Interviewer: What surface does this nanobody cover on its target, a Devosiaceae response regulator?

Designer: A patch of loops and neighbouring helices, where acidic side chains mix with aromatic ones. Structures and outcomes here are all computed, with no experimental confirmation.

Interviewer: Each chain is numbered sequentially, without antibody numbering. The target is: MTKPNIFEGRRILVIEDDYWIMMDMINELQERGAEIVGPFPTVQKAVEMLEEGPDPDGAILDINVQGLRSYAVADVLKEKKIPFLFATGYDKSEVPAAYEDVPVFQKPVTATQIASVLIGG

The starting binder is: QVQLVESGGGLAKPGGSLRLSCVATGTSIFIFSTGWYRQAPGKDRELVAEIFGLNVTRYADSVKGRFTISRDDAKNAVYLQMSDLKSEDTAVYYCNIWAASLSDYSSGAEEYWGQGTRVTVSS

Each mutant is compared with the parent, the best design so far. Would p.Phe30His be a step backward?

Designer: Yes, predicted binding worsens. In CDR1, Phe30 rests against the target's Tyr19 and Met22. The mutant has no reliable placement, but histidine is more polar and probably suits that greasy pair less well.

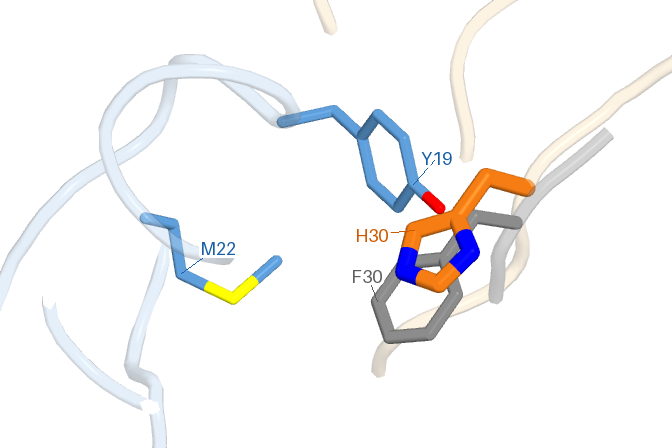
p.Phe30His laid onto the parent's pose near target Tyr19 and Met22, with the old side chain gray, the new orange and target residues blue. Each close-up shows one of several predicted models, with close polar atoms joined by dashes; the text counts only contacts that most of the models share.

Interviewer: Does p.Ser33Ala weaken or strengthen the grip?

Designer: Neither, the modelled grip is essentially unchanged. Both small side chains meet the target's Lys45, so this CDR1 hydroxyl seems dispensable.

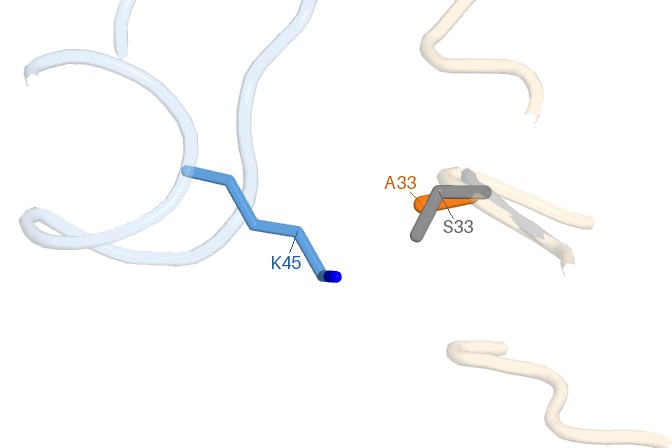
p.Ser33Ala beside target Lys45.

Interviewer: Is binding better after p.Trp98Ser, or not?

Designer: Not. It's predicted to be far worse. Trp98 in CDR3 spans the target's Pro41, Thr42, Lys45 and Gln66. Serine cannot cover that area, which may explain why the mutant finds no convincing pose.

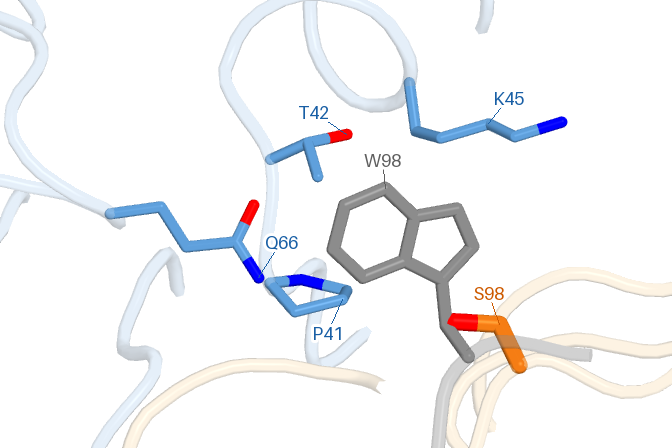
p.Trp98Ser with target Pro41, Thr42, Lys45 and Gln66.

Interviewer: Would p.Phe52Leu/p.Ser107Gly set the binder back?

Designer: No, it's a predicted step forward. In CDR2, leucine keeps phenylalanine's contacts with the target's Phe40 and Lys45 and adds Glu48 and Met49. In CDR3, Gly107 gives up serine's hydrogen bond to target Asp18 and its contact with Trp20, but keeps the backbone bond to Tyr19. The binder's Leu102 and Tyr105 now engage that tryptophan. Neither swap can be credited alone, and both enter the parent.

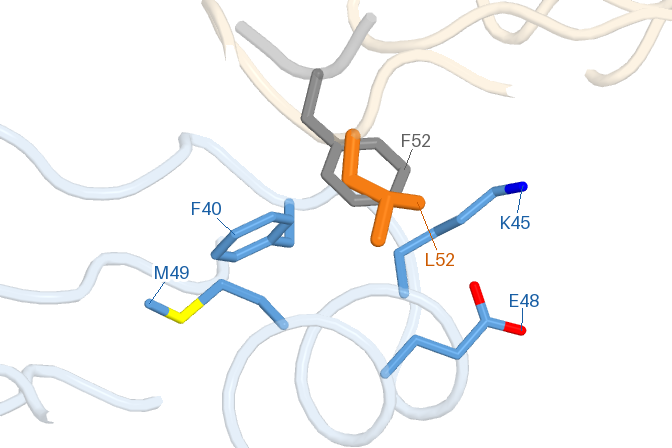
p.Phe52Leu with target Phe40, Lys45, Glu48 and Met49.

Interviewer: What does p.Phe32Tyr do to the grip?

Designer: It weakens it greatly in the prediction, leaving no trustworthy pose. Phe32 in CDR1 nestles among the target's Asp17, Tyr19, Met22 and Pro41. I infer that the site has no room or bonding partner for an added hydroxyl.

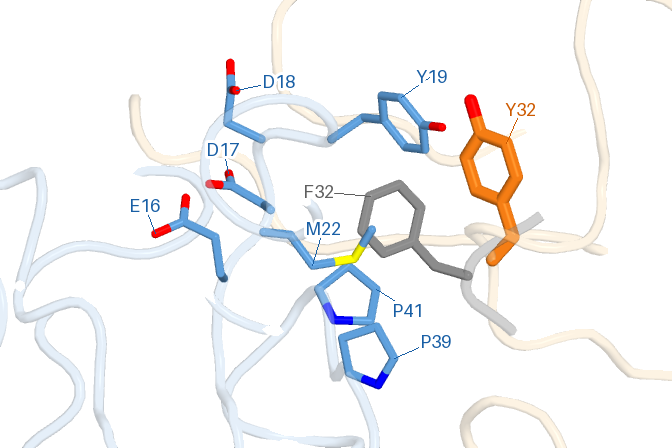
p.Phe32Tyr laid onto the parent's pose, with target residues including Asp17, Tyr19, Met22 and Pro41.

Interviewer: Is binding better after p.Phe32Ala/p.Val56Ile?

Designer: No, computed binding is far worse, again without a dependable pose. Alanine removes the ring from that same site, while Val56 in CDR2 only grazes the target's Met49. Losing the ring is the likelier cause, though the swaps aren't separated.

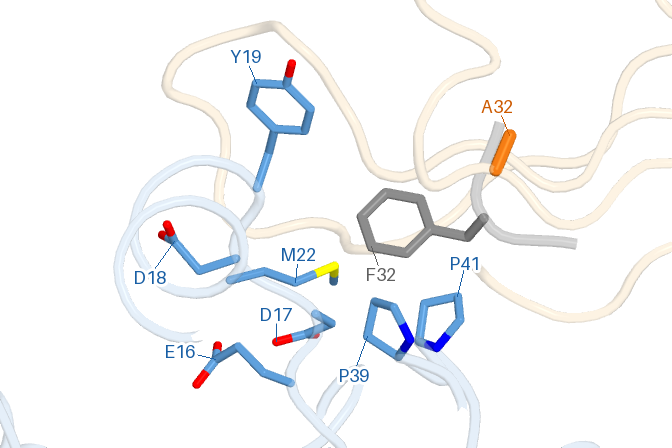
p.Phe32Ala with target residues including Asp17, Tyr19, Met22 and Pro41.

Interviewer: Would p.Gly108Glu be a step backward?

Designer: No, in the model it's more like standing still. Gly108 in CDR3 brushes the target's Asp17 and Asp18. Glutamate puts a like charge near Asp17, and the binder's Leu102 loses target Trp20, yet neither carries a clear cost. The parent keeps glycine.

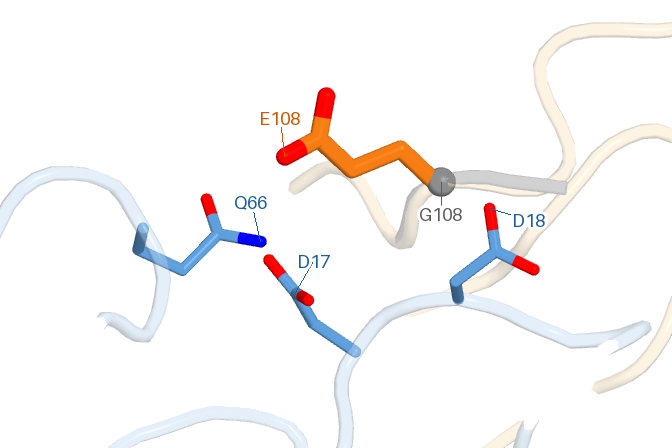
p.Gly108Glu near target Asp17, Asp18 and Gln66.

Interviewer: Does p.Gly108Arg loosen or tighten the hold?

Designer: It's predicted to tighten it. Arginine forms a salt bridge with the target's Asp17, which glycine cannot. Since glutamate brings no gain, the positive charge probably matters more than simply having a side chain. Arg108 joins the parent.

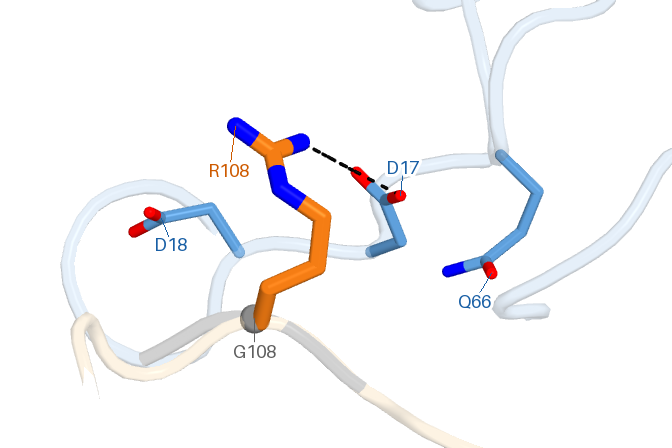
p.Gly108Arg near target Asp17, Asp18 and Gln66.

Interviewer: Is binding better after p.Ser33Met, or not?

Designer: Better, yes, as modelled. In this parent, serine hardly reaches the target's Pro41 and Lys45, whereas methionine lies against both. Its long nonpolar chain plausibly fills space that serine and alanine leave empty. The binder's Leu54 also gains target Ile36, and its Ala109 gains Pro41. Against that, binder Leu52 loses Met49, and binder Arg58 nears the like-charged Lys45. Met33 is carried forward.

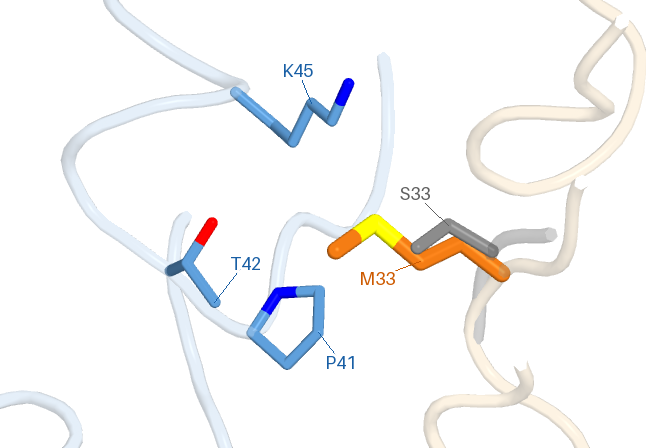
p.Ser33Met with target Pro41, Thr42 and Lys45.

Interviewer: Would p.Asn55Ser cost the binder ground?

Designer: No, predicted binding stays about level. Asn55 in CDR2 skims the target's Glu35 and Ile36, and serine makes no consistent contact, so the position seems peripheral. Binder Leu102 again lets go of target Trp20. The parent stays.

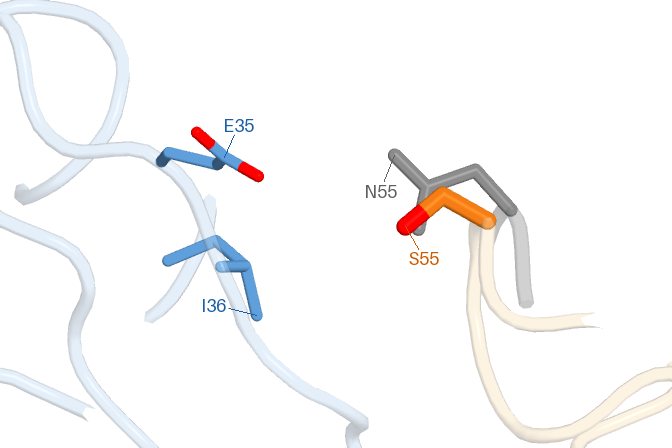
p.Asn55Ser near target Glu35 and Ile36.

Interviewer: Does p.Ala100Val weaken or strengthen the grip?

Designer: It weakens the computed grip sharply. Ala100 in CDR3 only just meets the target's Tyr19. Valine presses against it, but the binder's Leu102 loses Trp20 and its Ala109 loses Pro41. The branched side chain may nudge the loop out of place, though these contacts don't fully explain so large a drop.

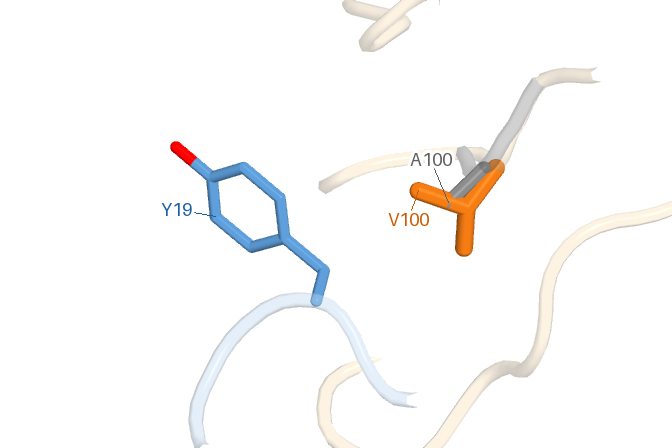
p.Ala100Val beside target Tyr19.

Interviewer: Is binding any better after p.Phe30His/p.Leu52Phe?

Designer: No, it's predicted to be much worse. His30 still touches the target's Tyr19 and Met22, and Phe52 still touches Phe40 and Lys45. The binder's Tyr37 gains a hydrogen bond to that lysine, while its Leu54 loses target Ile36 and Pro39. Histidine is already unfavourable alone in the starting design, so this doesn't establish what restoring Phe52 costs.

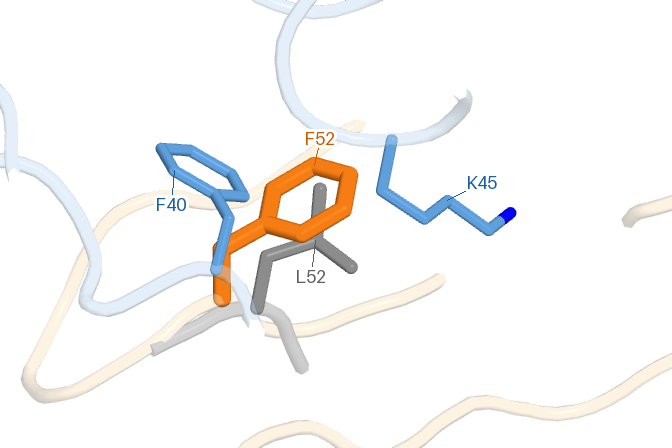
p.Leu52Phe with target Phe40 and Lys45.

Interviewer: Would p.Ala109Leu be a step backward?

Designer: Yes, a large one in the prediction. This CDR3 residue keeps its backbone hydrogen bonds to the target's Asp17 and Gln66, but leucine trades Pro41 for Tyr19 and Met22. The binder's Phe30 loses Met22, and its Phe32 loses Asp17 and Pro41 while gaining Pro39. Binder Ala100 moves against Tyr19. Leucine seems to crowd the two phenylalanines out of their places.

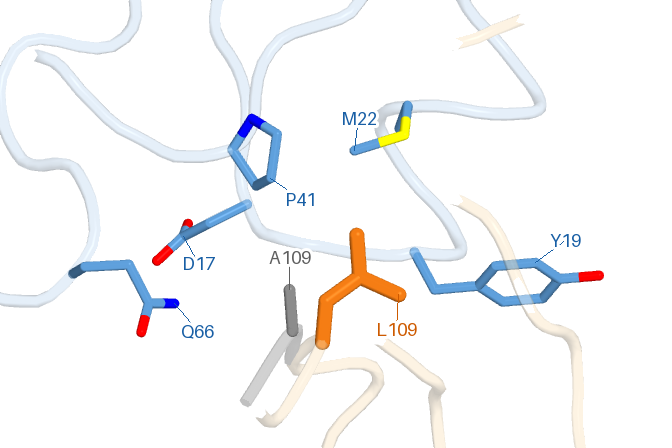
p.Ala109Leu with target Asp17, Tyr19, Met22, Pro41 and Gln66.

Interviewer: Is the grip weaker or stronger with p.Val56Asn?

Designer: Neither, it's expected to stay much the same. Valine has no stable contact in this parent, while asparagine reaches the target's Met49. Binder Leu102 loses target Trp20, as in other neutral mutants, so that contact looks expendable. The parent keeps valine.

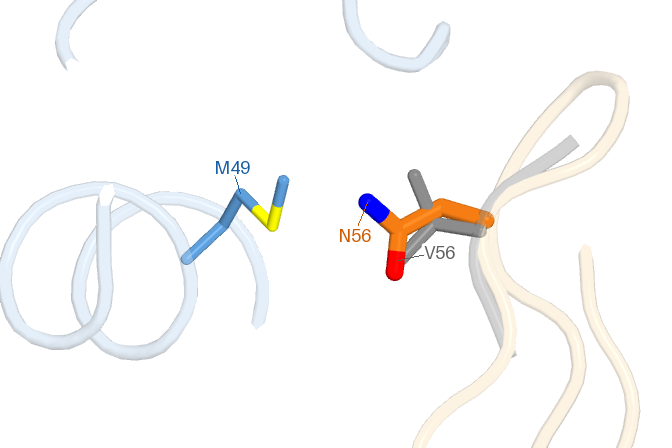
p.Val56Asn beside target Met49.

Interviewer: Is binding better after p.Phe30His/p.Ala100Val, or not?

Designer: Not. Modelled binding is far worse, and the mutant cannot be placed with confidence. Each swap is unfavourable alone, and both alter residues next to the target's Tyr19. Neither is kept.

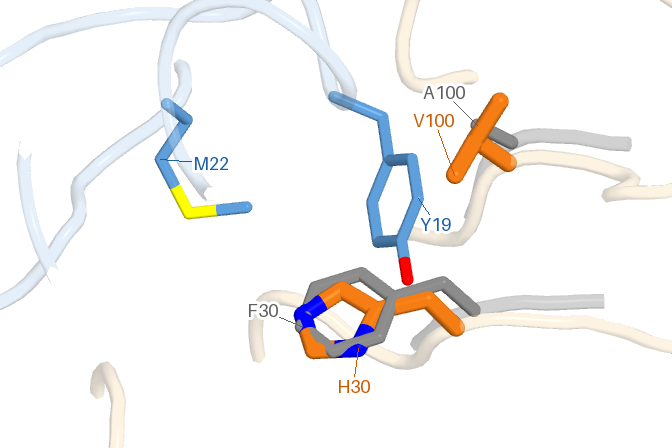
p.Phe30His/p.Ala100Val near target Tyr19 and Met22.

Interviewer: Which design comes out best overall?

Designer: The one carrying p.Ser33Met/p.Phe52Leu/p.Ser107Gly/p.Gly108Arg. It is predicted to bind far better than the start, with moderate confidence in the interface. Its sequence is: QVQLVESGGGLAKPGGSLRLSCVATGTSIFIFMTGWYRQAPGKDRELVAEILGLNVTRYADSVKGRFTISRDDAKNAVYLQMSDLKSEDTAVYYCNIWAASLSDYSGRAEEYWGQGTRVTVSS

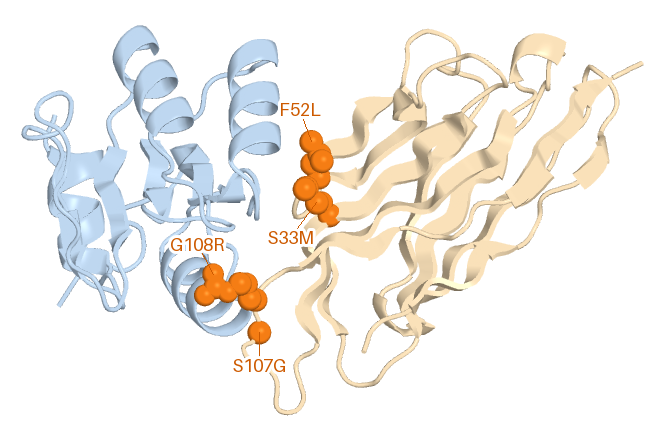
The final complex, with the target pale blue, the binder pale orange and side chains that differ from the start as orange spheres.

Interviewer: What does this target want from a binder?

Designer: The predictions favour phenylalanines at binder positions 30 and 32 against the target's Tyr19 and Met22, and tryptophan at 98 across Pro41, Thr42 and Gln66. They favour a long nonpolar side chain at 33, over target Pro41 and Lys45, and a positive one at 108, facing Asp17. Binder Leu52 and Gly107 are supported as a pair.

The modelled interface also has salt bridges from binder Glu50 to target Lys45 and from binder Arg58 to Glu48 and Glu52, plus backbone hydrogen bonds from binder positions 54, 107 and 109, though no mutant isolates their value. Binder positions 55 and 56 look tolerant. The changes to avoid are making the rings at 30 and 32 more polar, shrinking Phe32 or Trp98, and enlarging Ala100 or Ala109, where extra bulk appears to disrupt neighbouring contacts.